A tryptophan on a helical face is the landmark of this site on a phage head-tail connector protein from Eubacterium. The binder was a nanobody, mutated in successive rounds, with each mutant compared against the current lead. All structures and binding effects described here were computed, and none was measured.

Target sequence: MNESILETVAKAVGIGESYDHFNDELVMHINTVLMGLRQIGVGPSEPFLITDSTATWTNFLGDDKNYEAVKTYVCLRVRMLFDPPTSSTLADSMKNQIAEWEWRLNLEYECNKQKEGETNSGE

Starting nanobody: QVQLVESGGGLVRTGGSLRLSCAASGSTSDILFRKWYRQAPGLQREWIATISNNGRTAYASSVEGRFTGSRENEETVYLYLNNLEPEDTAVYYCEVIMYGTLDRYWGQGTQVTVSS

The predicted pose of the binder on its target:
């Protein structure tokens, strides 16, 4: 999908479309999460940063089949950074979901890296 | 910031077993995953195992059933290598993935040599 990253995350954390200074805080947290994902092979090989609502999920992921999983992960991570729940039970549930997605994404992209490395080195 | 030291490598006969260890120091409570890789001469580094902070494990198909990873504590994980074959000869590396940042840190590696 060609949705805005910033708008997606703003809705997920419960503030809808935010004012500019809330956007600045969300942008900072989003960029933190995107840079972490790059460490495990998600997204482009060059650093990817957003500045406003014009950056889309397709800009970050292209045709990646894990599109929905990555969206869910980014939203969960930013929610914990921006406005964590006050209930310890809910916060623990979110941390468990984050850990589950981190496990799945790391494993999936580890396999993808091996295939890409094999193709590149097969010159 | 985490530093890693692998140990336990050595020379072993075909069919033999070894236990590798990965000892971490520094911010060890912030480790999300421990991963094992290996690199044979002239080949690319191959992922072989991942061990989560809560003990969940996953293995590459090339080693599944023969290798077992386990978490001893926040500082140390093991990789048990069983039924070793000459094709398992490689330098074995430990990597950590940090909680939050997903920063990656690597050890220096430990040599495993399997003789026929």
């Amino acid at each position: 999908m060609n949705e805005s990253i910033l708008e997606t995350v703003a809705k997920a954390v419960g503030i809808g479309e935010s004012y500019d200074h809330f956007n600045d805080e969300l942008v900072m947290h989003i960029n933190t999460v995107l840079m972490g994902l790059r460490q495990i092979g998600v997204g482009p090989s060059e650093p990817f940063l957003i500045t406003d609502s014009t950056a889309t999920w397709t800009n970050f992921l292209g045709d990646d089949k894990n599109y929905e999983a990555v969206k869910t992960y980014v939203c969960l991570r930013v929610r914990m950074l921006f406005d964590p729940p006050t209930s310890s039970t809910l916060a623990d549930s979110m941390k468990n979901q984050i850990a589950e997605w981190e496990w799945r994404l790391n494993l999936e992209y580890e396999c993808n890296k091996q295939k890409e490395g094999e193709t590149n080195s097969g010159e | 910031q985490v530093q890693l030291v692998e140990s336990g490598g050595g020379l072993v006969r075909t069919g033999g077993s070894l236990r590798l260890s990965c000892a971490a120091s520094g911010s060890t409570s912030d480790i999300l995953f421990r991963k094992w890789y290996r690199q044979a001469p002239g080949l690319q580094r191959e992922w072989i195992a991942t061990i989560s902070n809560n003990g969940r494990t996953a293995y590459a198909s090339s080693v599944e059933g023969r290798f077992t990873g386990s978490r001893e504590n926040e500082e140390t994980v093991y990789l048990y290598l069983n039924n070793l074959e000459p094709e398992d000869t490689a330098v074995y590396y430990c990597e950590v993935i940090m909680y939050g940042t997903l920063d990656r840190y690597w050890g220096q590696g430990t040599q495993v040599t399997v003789s026929s």

Numbering runs sequentially along each chain rather than following an antibody scheme. In the starting model, the target's tryptophan, W103, touched the nanobody's F33 in CDR1 and T50, S52, R56 and A58 in CDR2. To one side, nanobody K35, Y37 and W47 met target E110, while CDR3 reached target G36, Q39, I40 and R77.

## Mutant 1: CDR1 and CDR3

L32I+R104I was predicted to bind more weakly than the starting design. Nanobody L32 had rested against target E102, and R104 had donated a hydrogen bond to the backbone of target Q39, which an isoleucine side chain cannot do. The mutant could not be placed reliably on the target, so that explanation remained tentative.

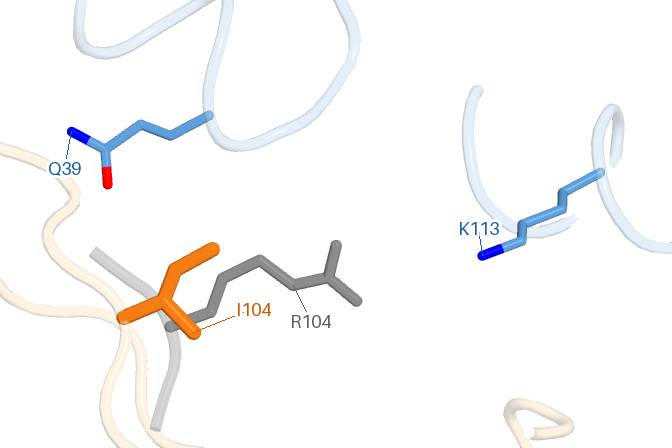
R104I near target Q39 and K113, with the old side chain in gray, the new one in orange and target residues in blue. Throughout, dashed lines are the polar contacts of just the one model drawn; the discussion ignores those that don't recur across predictions.

## Mutant 2: a pair of asparagines

With S52N+D103N, predicted binding was stronger, and this mutant became the current lead. Nanobody N52 touched target W103 as serine had, and N103 preserved the hydrogen bond to target Q39. The only new feature was a potentially repulsive approach of nanobody E95 to target E110, so the contacts did not explain the gain.

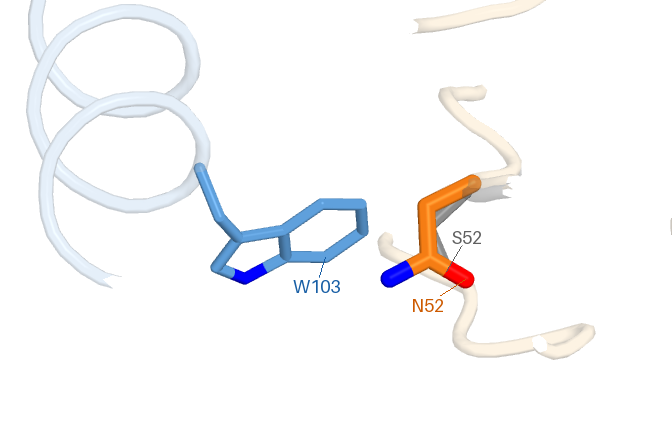
S52N beside target W103.

## Mutant 3: charge and size

R56E+L102S was a much poorer predicted binder, with no dependable bound structure. Nanobody R56 had formed a salt bridge with target E100 and leaned on W103, so glutamate would bring like charges together. Serine would also give up much of leucine's nonpolar contact with target G36 and I40. Either change could have been responsible.

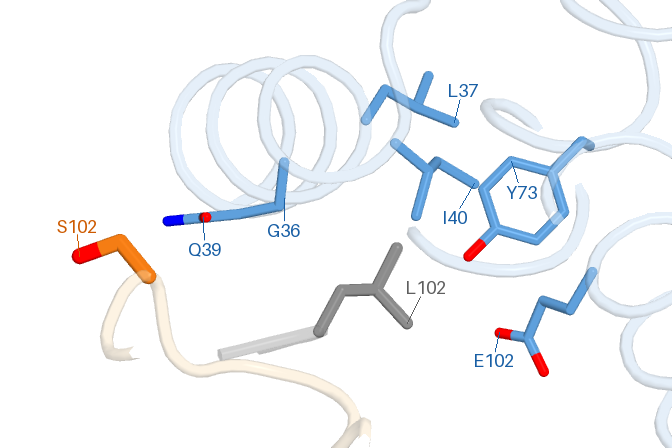
L102S, overlaid on the lead's pose, near target G36, Q39, I40 and E102.

## Mutant 4: larger nonpolar residues

I51F+G100M left predicted binding about the same, and neither mutation was kept. Nanobody position 51 only grazed target W103 with either side chain. M100 retained the backbone hydrogen bond to target R77 and reached L81. Elsewhere, nanobody K35 lost its packing against target E110 and W47 its backbone bond to Q114, while E95 moved away from E110. Gains and losses may have cancelled.

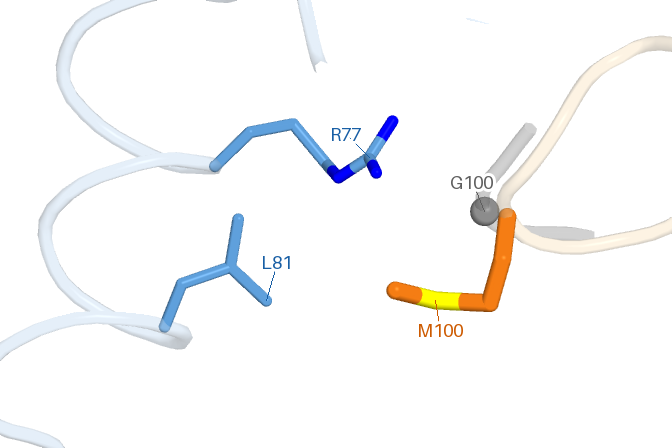
G100M with target R77 and L81.

## Mutant 5: serine, proline and glycine

T50S+G100P+L102G was predicted to bind worse. Nanobody S50 still touched target W103, and P100 kept the backbone bond to target R77 while reaching L81. Glycine at 102, however, abandoned target G36 and I40. The pose shifted, creating contacts that included a salt bridge from nanobody D30 to target K95, but costing Y37 its packing against target E110. The new contacts apparently did not compensate for leaving the nonpolar patch bare.

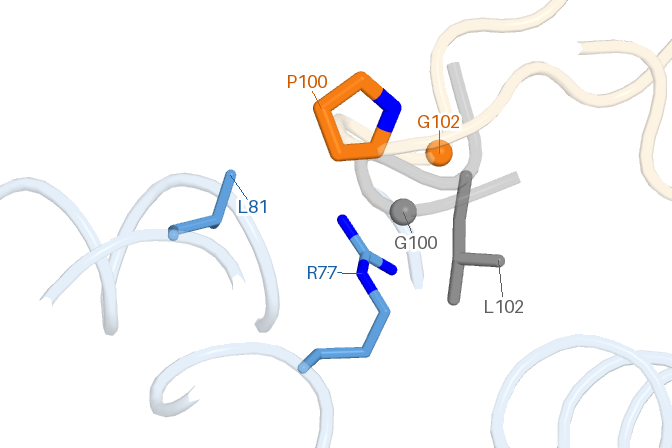
L102G and G100P near target R77 and L81, with the earlier binder overlaid on the new pose.

## Mutant 6: the CDR3 loop

G100N+L102F was predicted to bind more tightly and became the current lead. Nanobody N100 hydrogen-bonded to target R77, where glycine could offer only its backbone. F102 covered target G36 and I40 and extended to E102, while nanobody R104 no longer lay near the like charge of target K113. Any of these changes could have helped.

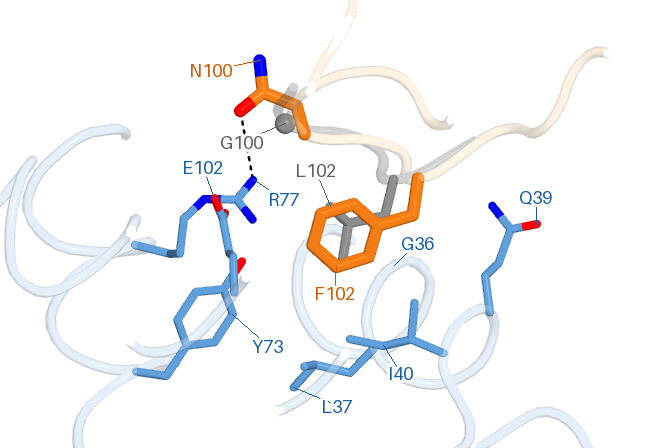
L102F and G100N among target G36, I40, R77 and E102.

## Mutant 7: along CDR2

For R56F+A58K, predicted binding was far weaker, and no credible pose emerged. Phenylalanine could not replace the salt bridge from nanobody R56 to target E100. A58 had nestled against target W103 and L107, a nonpolar spot that probably suited a long, charged lysine poorly.

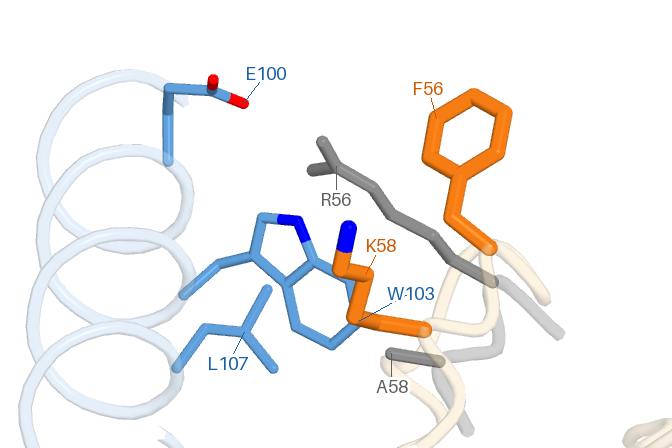
A58K and R56F near target E100, W103 and L107.

## Mutant 8: the interface margins

L32Y+I97N was predicted to bind much more weakly. In the lead, nanobody L32 only brushed target E102, and I97 made similarly faint contact with target N106. These contacts did not account for so large a drop, and the mutant's placement was too uncertain to reveal a cause.

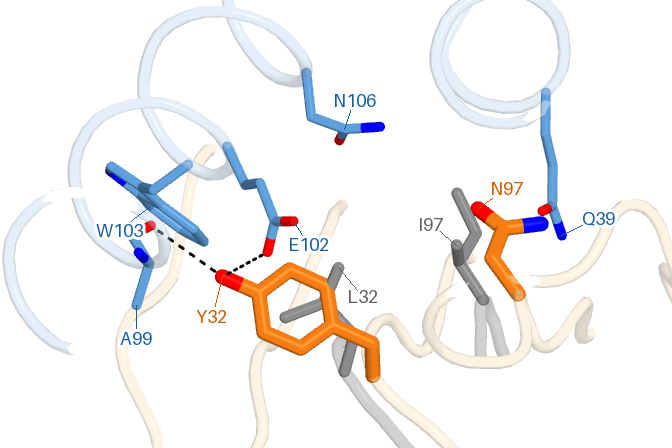
L32Y and I97N near target A99, E102, W103 and N106.

## Mutant 9: both phenylalanines

F33L+N100L+F102N gave a far poorer predicted binder whose pose was unresolved. Nanobody F33 had spanned target E102, W103 and N106, a surface that leucine would probably cover less fully. The other mutations removed the polar side chain facing target R77 and put an amide against the nonpolar patch at G36 and I40.

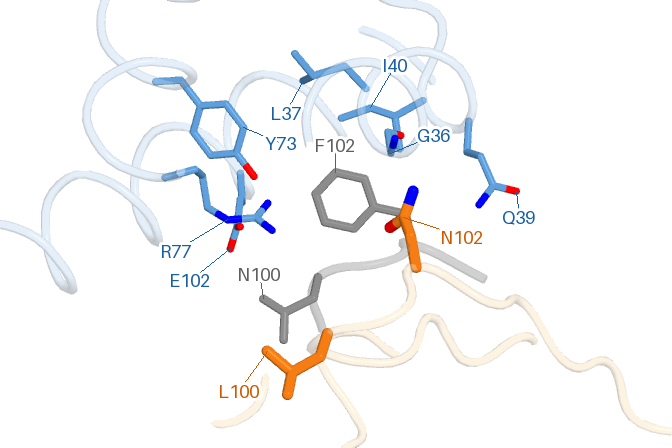
F102N and N100L, overlaid on the lead's pose, near target G36, I40, R77 and E102.

## Mutant 10: glycine and valine

R56G+N103V was predicted to bind worse. Nanobody G56 lost the salt bridge to target E100 and hardly reached W103. V103 made no consistent target contact, whereas asparagine had bonded to Q39. Both losses were plausible causes, although their shares could not be separated.

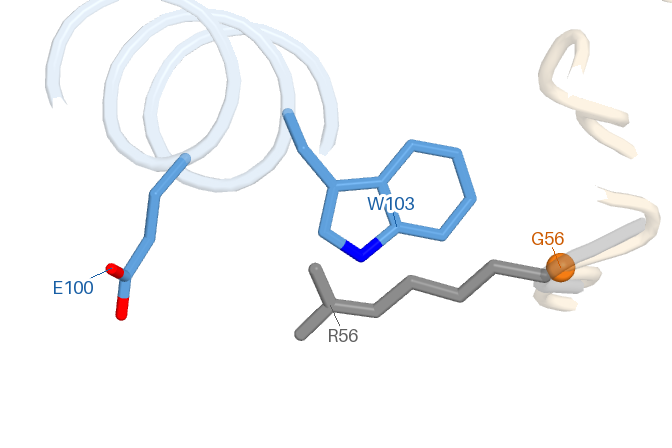
R56G beside target E100 and W103.

## Mutant 11: neighbors in CDR1

With L32Q+F33S, predicted binding was much weaker and the complex could not be modelled convincingly. Nanobody L32 had contributed little contact, so the likelier cause was replacing F33. Serine offered little surface to substitute for the ring lying against target W103.

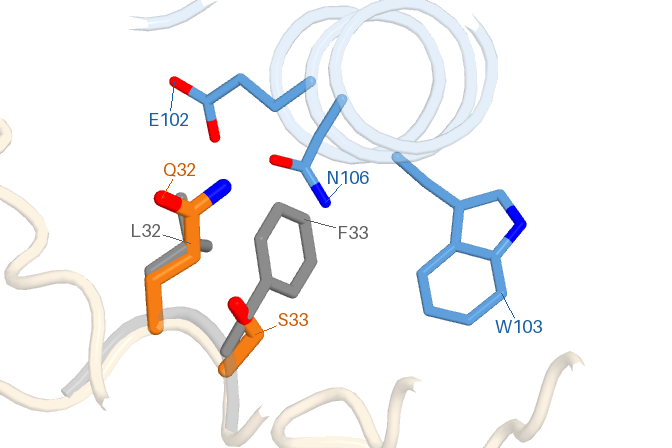
L32Q and F33S, overlaid on the lead's pose, with target E102, W103 and N106.

## Mutant 12: shorter side chains

F33V+N103S was also predicted to bind far worse, without a trustworthy pose. Valine kept nanobody position 33 nonpolar, hinting that the ring's size or shape mattered too. However, serine at 103 might also have been too short to bond to target Q39.

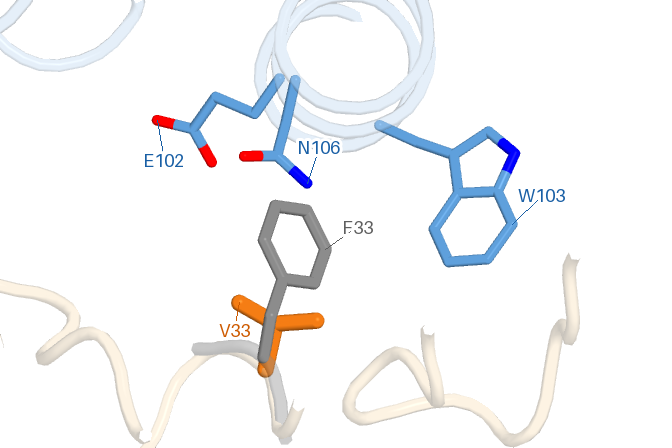
F33V, overlaid on the lead's pose, facing target E102, W103 and N106.

## Mutant 13: positions 57 and 103

T57I+N103D made little difference to predicted binding, and the lead was retained. Nanobody position 57 stayed at the fringe of target W103, and aspartate bonded to target Q39 as asparagine had. This suggested that the bond mattered more than the charge at nanobody position 103.

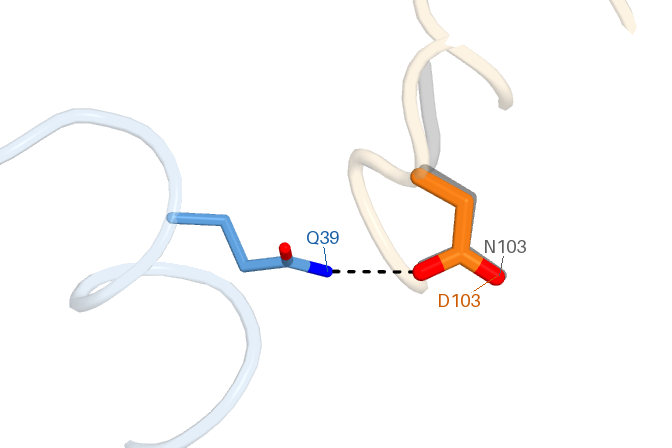
N103D with target Q39.

## Mutant 14: moving an aromatic ring

F33L+N100F+F102N was a much poorer predicted binder, with no reliable placement. It differed from mutant 9 only at nanobody position 100, beside target R77. A ring there apparently could not make up for those removed from positions 33 and 102.

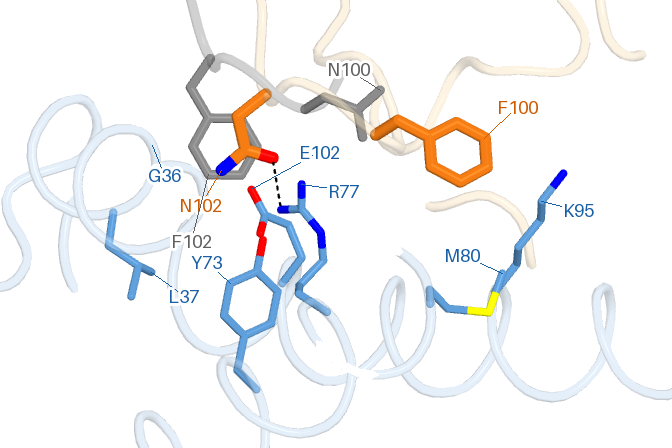
F102N and N100F near target G36, Y73, R77, M80 and E102.

## Mutant 15: CDR2 and CDR3

N52M+F102N was predicted to bind far more weakly, and its pose was uncertain. This time nanobody F33 was intact, strengthening the suspicion that asparagine was a poor match for target G36 and I40. Still, methionine at 52 could have crowded target W103.

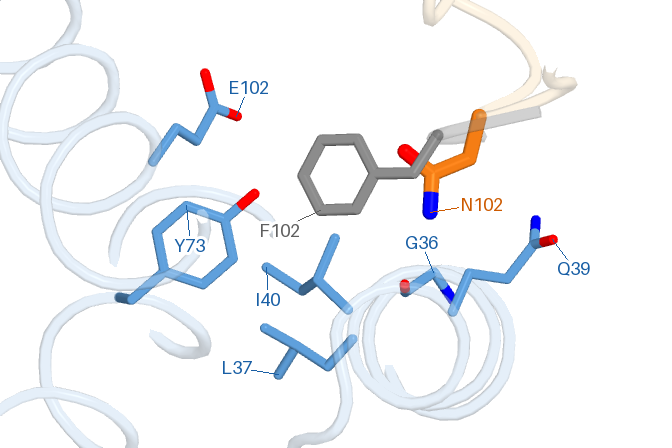
F102N, overlaid on the lead's pose, near target G36, L37, I40 and E102.

## Mutant 16: a ring and an acid

For T50Y+N100E, predicted binding was much weaker, with no well-defined complex. Nanobody T50 already touched target W103, perhaps leaving too little room for tyrosine. Glutamate at 100 might have paired with target R77, but it would also have brought negative charge near target E102.

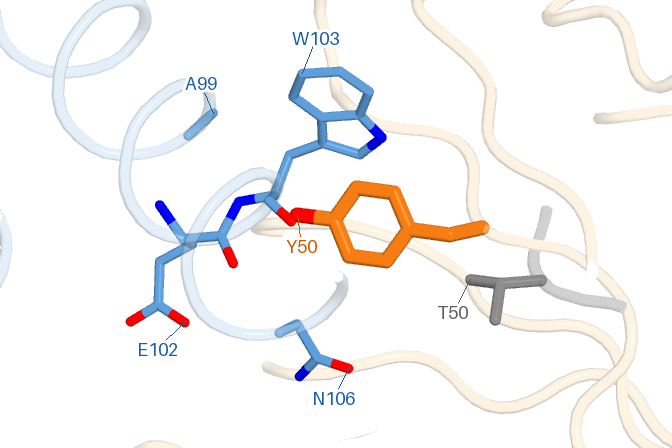
T50Y near target A99, E102, W103 and N106.

## Mutant 17: across the three loops

K35R+T57N+I97F was predicted to bind much worse and yielded no convincing pose. Nanobody K35 had hydrogen-bonded to target N106 and formed a salt bridge with E110. Arginine preserved the charge, but its broader tip may not have fitted, especially with a new ring at 97 nearby. T57 had scarcely contacted the target.

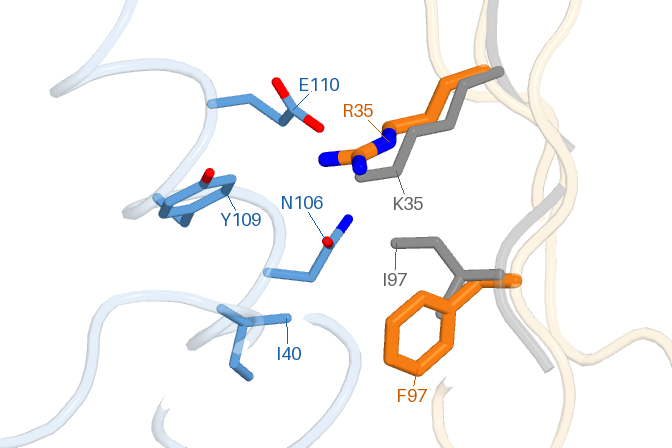
K35R and I97F, overlaid on the lead's pose, with target I40, N106, Y109 and E110.

## Mutant 18: amide, phenol and leucine

L32N+N53Y+F102L was a better predicted binder and became the current lead. Nanobody N32 turned a marginal contact into hydrogen bonds with target E102 and the backbone of A99. Position 53 had lacked a consistent partner, but tyrosine lay against target A99 and bonded to E100. The restored L102 contacted target G36, L37, I40 and E102, and its backbone bonded to Q39.

The pose shifted, bringing nanobody W47 against target C111 and drawing A58 away from W103. Nanobody N100 now bonded to target R77 through its backbone instead. The new polar contacts plausibly helped, but no single mutation could be credited.

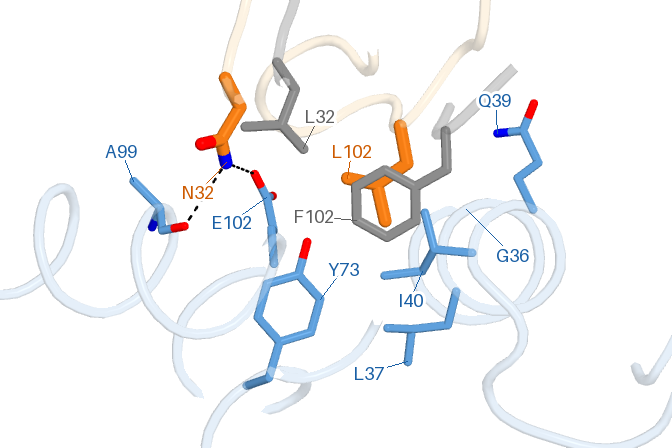
F102L and L32N among target G36, L37, Q39, I40, A99 and E102.

## The resulting nanobody

The best design overall was mutant 18, carrying L32N+S52N+N53Y+G100N+D103N relative to the start. Its interface was modelled with confidence, and its predicted binding was far stronger than that of the starting nanobody.

Final sequence: QVQLVESGGGLVRTGGSLRLSCAASGSTSDINFRKWYRQAPGLQREWIATINYNGRTAYASSVEGRFTGSRENEETVYLYLNNLEPEDTAVYYCEVIMYNTLNRYWGQGTQVTVSS

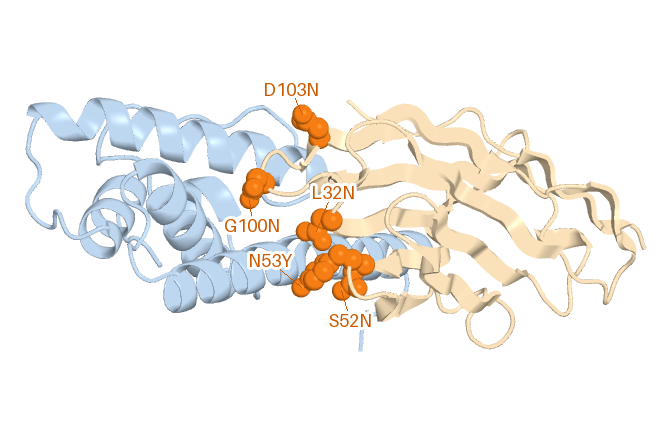
The final complex, with the target in pale blue, the nanobody in pale orange and side chains that differ from the start as orange spheres.

## What this target favors

Because mutations always came in groups, these preferences are inferences. The predictions favored an aromatic F33 against target W103, compact neighbors at nanobody positions 50, 52 and 58, and a sizeable nonpolar residue at 102, either leucine or phenylalanine, over target G36 and I40. Around these, they favored nanobody K35 and R56 opposite target E110 and E100, respectively.

At the edges, the predictions favored hydrogen bonding: nanobody N32 and Y53 toward target A99, E100 and E102, and asparagine or aspartate at 103, together with R104, toward target Q39. Position 100 accepted several side chains while its backbone met target R77. The changes to avoid were those that recurred in poorer predicted binders: shrinking nanobody F33, removing R56, adding bulk tight against target W103, or making nanobody position 102 tiny or polar.